Designing a nanobody against a Fido domain-containing protein

The surface this nanobody covers is a largely helical patch, edged by loops, on a Fido domain-containing protein from the DPANN group. It presents a phenylalanine and small alanines among lysines and other polar residues.

Target sequence: MLEKNEVIKMKKNGIIILDKEEIIETNKIFNSGKLINESLDFLEAKIKAKKLRKDIKESIAAIACIYWNEIIINHPFIDGNKRTSVEVMLNFLHSNNFRIKCEMNSLIYMSLKIANKDIPQEKLIAWVLEKLEARK

Starting nanobody: QVQLVESGGGLVQAGGSLRLSCAASGSSFDYDFMGWYRQAPGKERELVAAIDDDGSDWYYADSVKGRFTISRDNAKNTVYLQMNSLKPEDTAVYYCAAQEKGTPNIYWGQGTQVTVSS

Backbone model:
């Protein structure tokens, strides 16, 4: 499903960043990839501006949570935003040699908490960080 | 509705300075991220600098680091771009952009031309 061609990956201090087109392609797995607003235009800027934490694992968790939260909250696509947010977050982790150790039901539950604005961002980051593992 | 109005562009010699301003008007509400983009003829629009609501997160493109400074005055709903040591390759239309807090809405200005002569 994923492309392996001459895509040049964007980086932020050695962290691989997913661009707008990669997010659109991810939504095409679940829906049309059609945008209903411009929130993705600023998502890249927010990630680039994010001050990195002292620990790389914490920085990875923080950026993962930006992808996850922003896509759900800002609803850039006609449909499939929750599924897209999870897949984009997982793709970001995988690209940076991390994975999240949890059941899919936990990701669905946390996605609902994000959508209901029931979880502060720092608690979401802590939750991800606790379950984050380096890939061998 | 929200209007973003850029000012401060113009013609300047290489090595010179300009200060761009972007004032937001309309109903008073908070902006999240604000930023400056630029687009040269025949090129894609690129992010130049961005700053969050309290200034703790910021970004500069590598091509402008050390020469450009973004700042904001939340009391005036205004973002600034101080551009020093300008080069001909900085020639572009500069657009400011802002995202409204708590919504997906992004507002763009109409752009201001910056021309740097050699």
């Amino acid at each position: 499903m994923l492309e392996k061609n001459e895509v040049i990956k964007m980086k932020k201090n050695g962290i691989i960043i997913l661009d707008k087109e990669e997010i659109i392609e991810t939504n095409k797995i679940f829906n049309s990839g059609k945008l209903i607003n411009e929130s993705l235009d600023f998502l890249e800027a927010k990630i680039k501006a994010k001050k990195l934490r002292k620990d790389i694992k914490e920085s990875i968790a923080a950026i993962a949570c930006i992808y996850w939260n922003e896509i759900i909250i800002n609803h850039p696509f006609i449909d499939g935003n929750k599924r897209t947010s999870v897949e984009v977050m997982l793709n970001f982790l995988h690209s940076n040699n991390f994975r999240i150790k949890c059941e899919m039901n936990s990701l669905i539950y946390m996605s609902l908490k994000i959508a209901n604005k029931d979880i502060p961002q720092e608690k979401l980051i802590a939750w991800v960080l606790e379950k984050l593992e380096a890939r061998k | 509705q929200v209007q973003l109005v850029e000012s401060g562009g113009g013609l300047v010699q290489a090595g010179g300075s300009l200060r761009l301003s972007c004032a937001a008007s309309g109903s008073s509400f908070d902006y999240d991220f604000m930023g400056w983009y630029r687009q040269a003829p025949g090129k894609e629009r690129e992010l130049v600098a961005a700053i969050d609501d309290d200034g703790s997160d910021w970004y500069y493109a590598d091509s402008v680091k050390g020469r450009f400074t973004i700042s904001r005055d939340n009391a005036k709903n205004t973002v600034y771009l101080q551009m020093n040591s300008l080069k001909p390759e900085d020639t572009a239309v500069y657009y400011c952009a802002a995202q409204e807090k708590g919504t997906p809405n992004i507002y763009w200005g109409q752009g201001t031309q910056v021309t740097v002569s050699s």

All structures and outcomes here are computed rather than measured, so real binding may differ. Residues are numbered sequentially along each chain, without an antibody numbering scheme. Every mutation is made in the binder, starting from the best design so far, called the incumbent.

1. Binder D57, in CDR2, lies against target A49 and K50, forms a salt bridge with K50 and hydrogen-bonds to the K51 backbone. Does the D57->Y design hold the target more tightly? Result: Seemingly not; its predicted grip loosens greatly. No reliable binding geometry emerges. A bulky ring may fit poorly beside this lysine-rich loop.

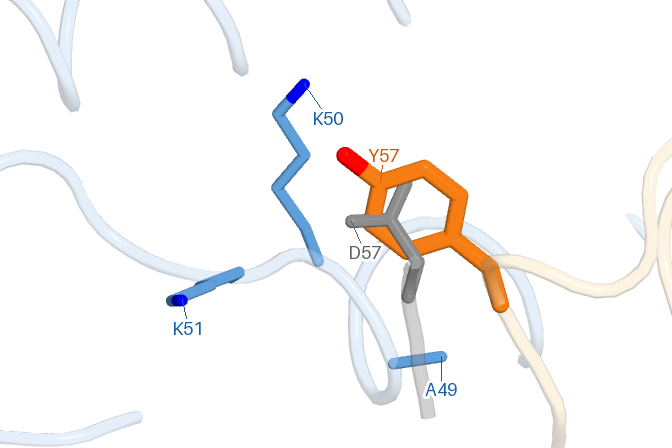
D57->Y, with the old side chain in gray, the new one in orange and target A49, K50 and K51 in blue. These views use one predicted model apiece and draw its polar contacts as dashes; the description keeps to bonds found in a majority of the models.

2. Binder P104, in CDR3, rests on target N74. Could P104->S cost the binder some of its grip? Result: No, the modelled grip stays about as before, and proline remains. Serine also meets N74, which suggests that this contact does not need the proline ring.

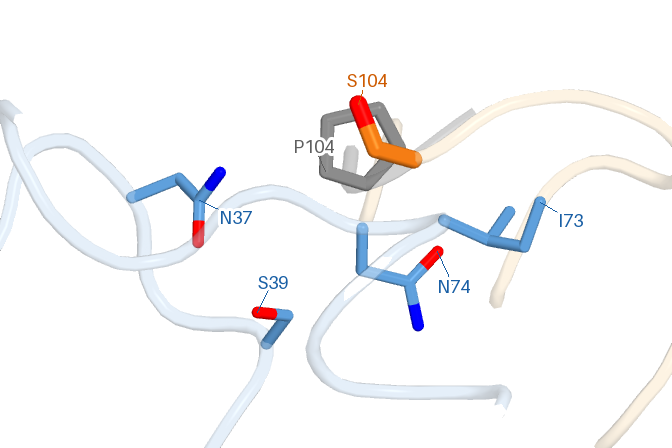
P104->S beside target N37, S39, I73 and N74.

3. D57->F replaces the aspartate that contacts target A49, K50 and K51. Would skipping this design mean missing a better binder? Result: No; predicted binding declines steeply. The binder cannot be placed with confidence. Phenylalanine lacks tyrosine's hydroxyl yet also fares badly, so the likely trouble is trading a small polar group for an aromatic ring.

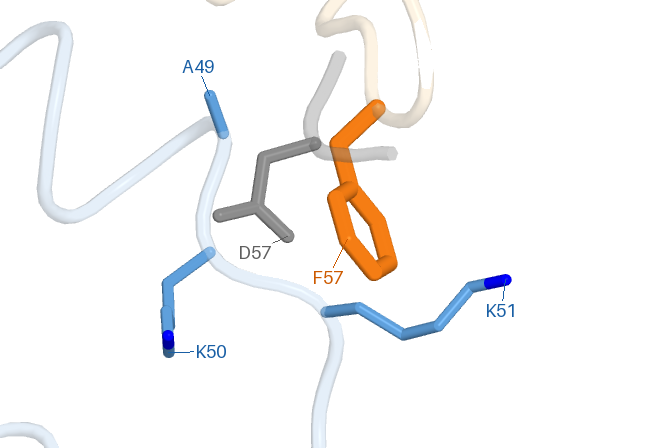
D57->F, overlaid on the incumbent's pose, with target A49, K50 and K51.

4. Binder I106, in CDR3, sits against target E38, S39 and F42. Does I106->V bind better or worse than the incumbent? Result: Neither; it is predicted to be about the same, and isoleucine stays. The shorter valine keeps only the E38 contact, so isoleucine's reach to S39 and F42 apparently adds little.

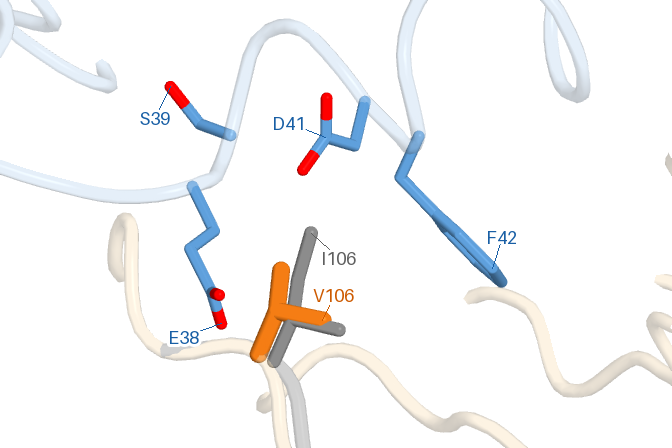
I106->V near target E38, S39, D41 and F42.

5. Binder G35 and A98 graze target F42, P104 meets N74, and I106 meets E38, S39 and F42. Does combining G35->L, A98->P, P104->L and I106->V tighten the hold? Result: Seemingly not; the computed hold is far weaker. There is no dependable pose to explain why. Since I106->V is tolerated alone, suspicion falls on the other mutations, perhaps through crowding near F42 or backbone strain from the new proline.

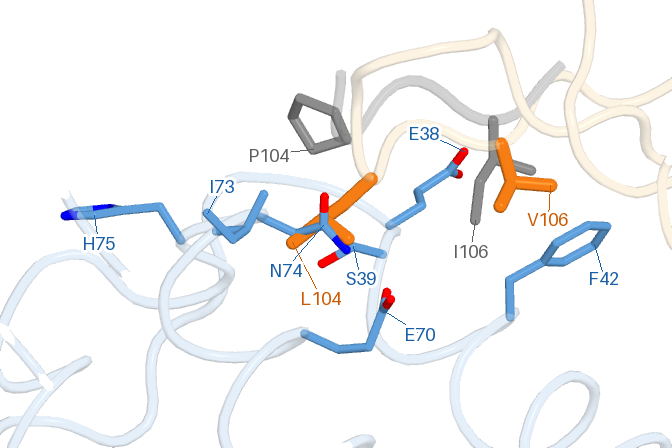
P104->L and I106->V, overlaid on the incumbent's pose, with target E38, S39, F42 and N74.

6. Binder D32 forms a salt bridge with target K46, F33 covers F42, K46 and A49, Y59 lies along K48 and A49, and P104 meets N74. Could D32->G, F33->A, Y59->P and P104->T together cost some grip? Result: Yes, the predicted grip loosens sharply. The binder's placement becomes uncertain. Removing a charge and both aromatic rings plausibly strips away too much interface, though no single mutation can be blamed.

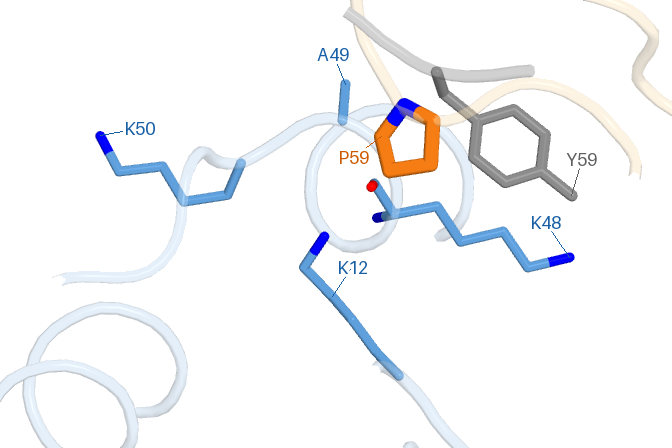
Y59->P, overlaid on the incumbent's pose, with target K12, K48, A49 and K50.

7. Binder F33 contacts target F42, K46 and A49, D57 contacts A49 through K51, Y59 contacts K48 and A49, and T103 brushes N74. Would passing over a design with F33->V, D57->E, Y59->F and T103->I mean missing a better binder? Result: No; expected binding falls a long way. No trustworthy complex appears, leaving the cause open. Keeping the charge at 57 and the ring at 59 is not enough in this combination.

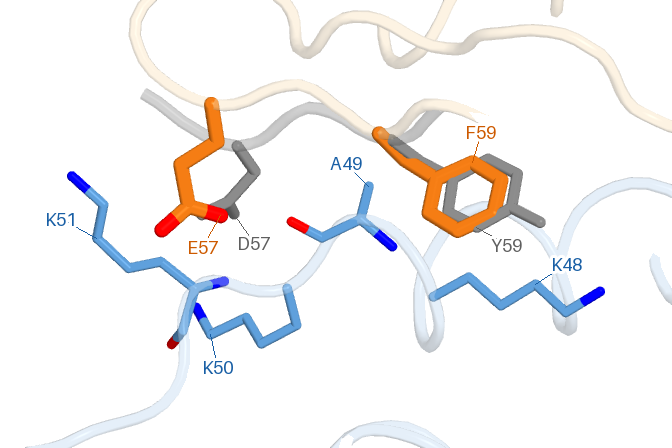
D57->E and Y59->F, overlaid on the incumbent's pose, with target K48 through K51.

8. Binder Y59, in CDR2, lies along target K48 and A49. Does Y59->D bind better or worse than the incumbent? Result: Far worse; predicted binding drops, and the pose is unreliable. An acid near a lysine looks attractive, but a lysine side chain is mostly hydrocarbon, and tyrosine's broad face probably suits it and the neighbouring alanine better.

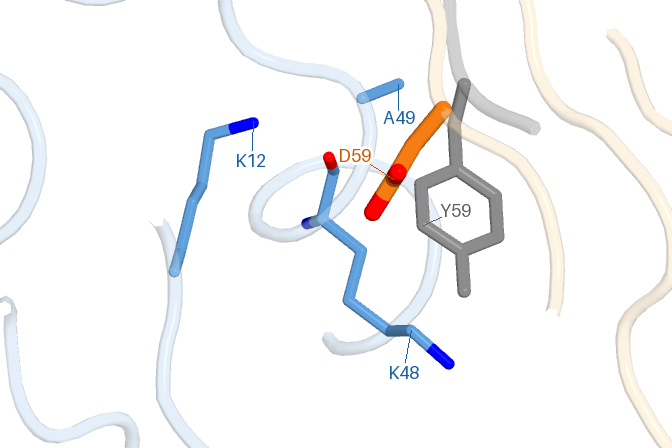
Y59->D near target K12, K48 and A49.

9. Binder A97, at the base of CDR3, touches target F42. Does the A97->V design hold on more tightly? Result: Seemingly not; its modelled grip loosens. Valine still touches F42 and gains no new partner. The contacts do not explain the loss, although a branched side chain may crowd the ring.

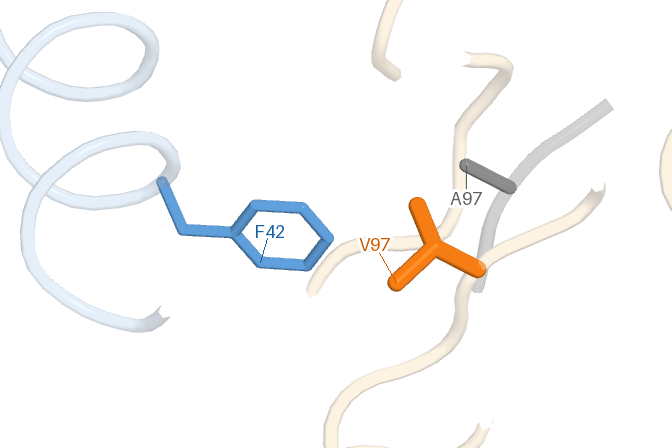
A97->V beside target F42.

10. Binder F33, in CDR1, covers target F42, K46 and A49. Could F33->M cost the binder some grip? Result: No, the predicted grip tightens, and this design becomes the incumbent. Methionine keeps F42 and K46 and exchanges A49 for A45. Binder Y37 gains a hydrogen bond to target D41, binder L47 moves from A45 to D41, and binder A50 reaches F42. Hydrogen bonds from binder D57 to the K51 backbone and from binder Q99 to K46 are lost. The flexible methionine may let the whole binding face settle better on the helix.

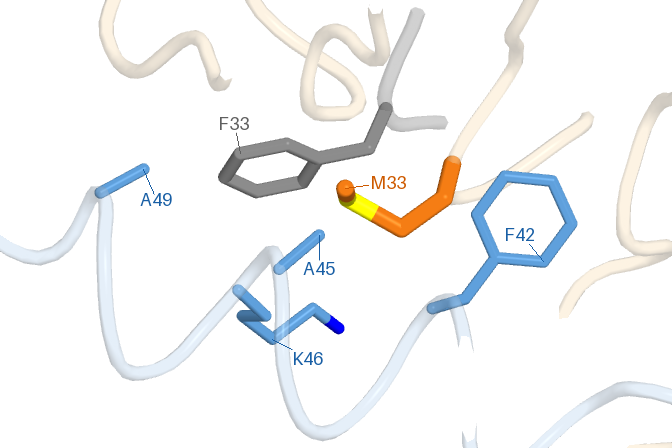
F33->M among target F42, A45, K46 and A49.

11. In the incumbent, which now carries M33, binder T103 skims target I73 and N74. Would leaving out T103->H mean missing a better binder? Result: No; computed binding declines. Histidine only brushes N74. Binder Y37 trades its hydrogen bond to the target D41 side chain for one to the backbone, and binder L47 returns to A45. Loosening around D41 may outweigh a salt bridge gained between binder D57 and target K50.

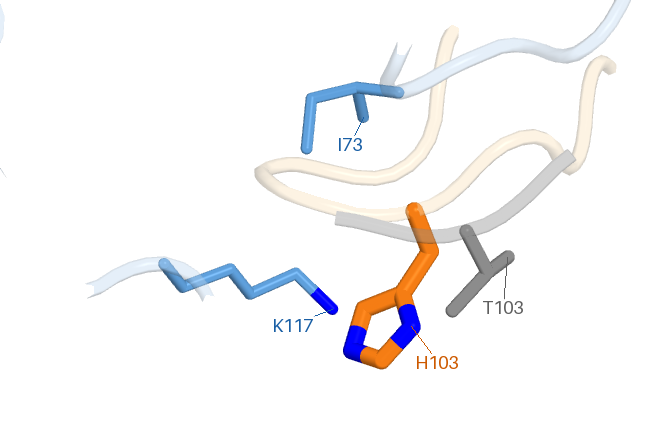
T103->H near target I73 and K117.

12. Binder G35 grazes target F42, A50 rests on it, the G102 backbone hydrogen-bonds to K117, and I106 meets E38, S39 and F42. Does a design with G35->I, A50->M, G102->R and I106->V bind better or worse? Result: Much worse, by prediction. No credible arrangement is found. Enlarging both 35 and 50 could overfill the space around F42, but neither mutation is tested alone.

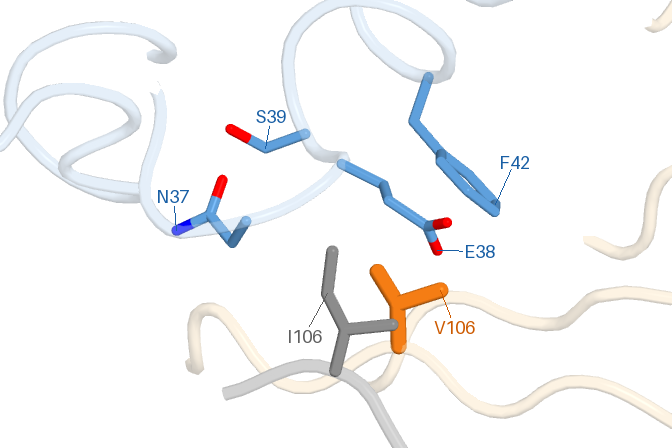
I106->V beside target N37, E38, S39 and F42.

13. The backbone of binder S56 hydrogen-bonds to target K51, D57 touches A49 and now pairs with K51, A97 meets F42, and I106 spans E38, S39 and F42. Do S56->W, D57->N, A97->F and I106->S tighten the hold? Result: Seemingly not; the predicted hold is far looser. W56 leans on K51, N57 touches A49 and K50 and bonds to the K51 backbone, F97 meets F42 and A45, and S106 keeps only F42. Binder R45 gains a salt bridge to target D41, but binder M33 loses F42 and Y37 shifts its bond to the D41 backbone. One possibility, consistent with A97->V, is that bulk at 97 disturbs the fit around F42.

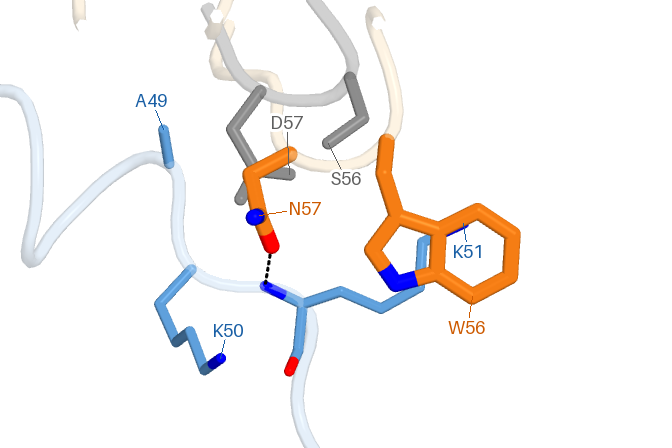
D57->N and S56->W near target A49, K50 and K51.

14. Binder D32 pairs with target K46 near the like-charged E70, Y59 now rests on A45 and K48, T103 skims I73 and N74, and I106 spans E38, S39 and F42. Could D32->E, Y59->L, T103->H and I106->Q cost some grip? Result: Yes, the expected grip weakens greatly. The pose is too uncertain to interpret. T103->H is unfavorable alone, and losing the tyrosine ring may add to the damage.

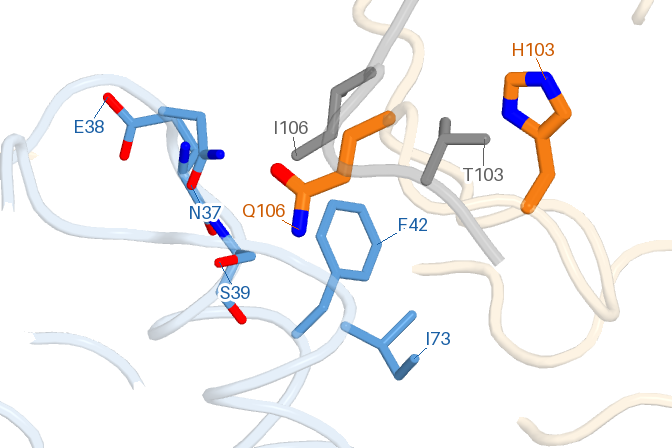
I106->Q and T103->H with target N37, E38, S39, F42 and I73.

15. Y59->V shortens the binder side chain resting on target A45 and K48. Would dropping this design mean missing a better binder? Result: No; modelled binding declines severely. Valine touches K48 and A49. Binder Y37 and L47 lose contacts with target D41, although binder D57 and Q99 regain their earlier hydrogen bonds. Taken with Y59->D, this suggests that the position needs tyrosine's size and shape, beyond mere hydrophobicity.

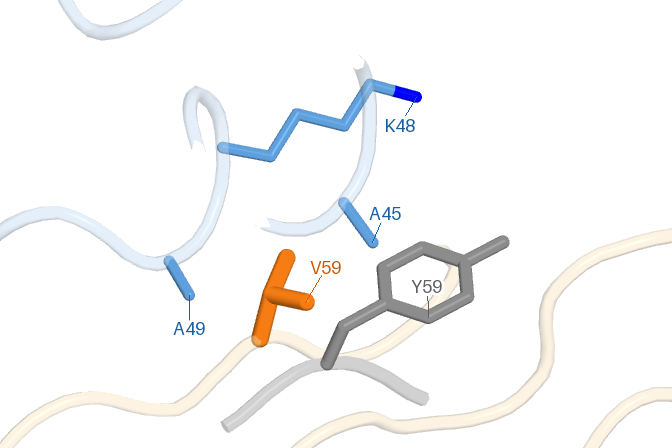
Y59->V beside target A45, K48 and A49.

16. Binder M33 covers target F42, A45 and K46, D57 contacts A49 and K51, W58 brushes A49, and the G102 backbone bonds to K117. Does a design with M33->F, D57->Y, W58->I and G102->N bind better or worse? Result: Far worse; predicted binding drops, with no convincing placement. Undoing the helpful methionine and repeating the damaging D57->Y could account for this, so little is learned about the other mutations.

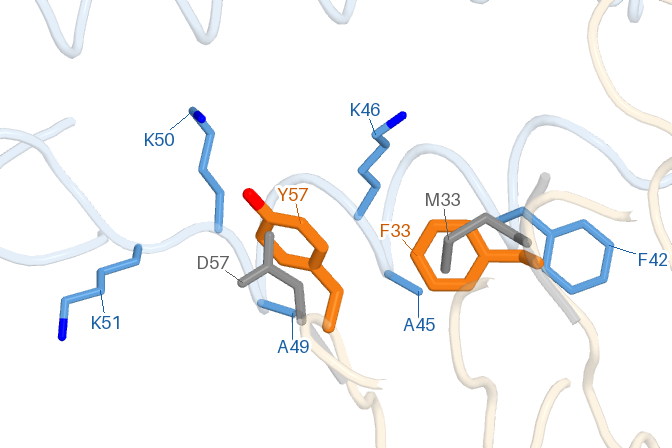
D57->Y and M33->F with target F42, A45, K46 and A49 through K51.

17. Binder D57 touches target A49 and pairs with K51, W58 brushes A49, the G102 backbone bonds to K117, and I106 spans E38, S39 and F42. Do D57->N, W58->I, G102->R and I106->F tighten the hold? Result: Seemingly yes; predicted binding improves, and this design becomes the incumbent. N57 keeps A49 without the salt bridge, and I58 still only brushes A49. R102 retains the backbone bond, lies against K117 and adds a hydrogen bond to that residue's backbone. F106 keeps isoleucine's partners and reaches N37. Binder L47 gains target F42, while binder Q99 takes over N74 from P104. Broader CDR3 contact is a plausible cause, but no mutation is isolated.

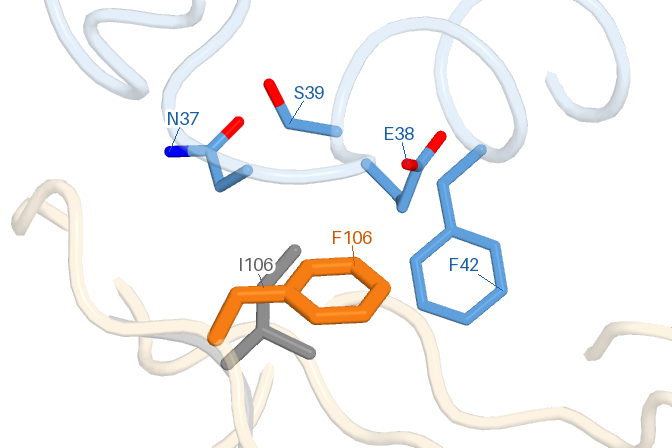
I106->F against target N37, E38, S39 and F42.

The best design overall is design 17, which carries F33->M, D57->N, W58->I, G102->R and I106->F. It is predicted to bind far better than the starting nanobody, and its interface is modelled with confidence.

Final nanobody: QVQLVESGGGLVQAGGSLRLSCAASGSSFDYDMMGWYRQAPGKERELVAAIDDDGSNIYYADSVKGRFTISRDNAKNTVYLQMNSLKPEDTAVYYCAAQEKRTPNFYWGQGTQVTVSS

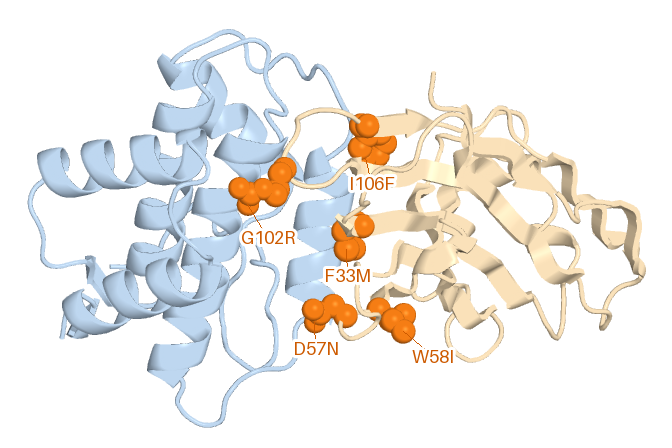
The whole final complex, with the target in pale blue, the binder in pale orange and side chains that differ from the start as orange spheres.

What does this target want from a binder? The predictions favor surrounding target F42 without crowding it, here with binder M33, L47, A50, Q99 and F106. Flexible methionine is preferred to phenylalanine at 33, the only gain traced to a single mutation, and small alanine is preferred at 97. On either side, binder Y37 hydrogen-bonds to target D41, binder D32 pairs with target K46, and the broad ring of binder Y59 covers target A45 and K48.

At the edges, the predictions favor a small polar residue at binder 57, whose charge appears dispensable in the final combination. Arginine at 102 against target K117 and phenylalanine at 106 are supported only as part of that combination, along with isoleucine at 58. They argue against aromatic rings at 57, short side chains at 59, added bulk at 97 and histidine at 103, and, less certainly, against enlarging 35 or 50.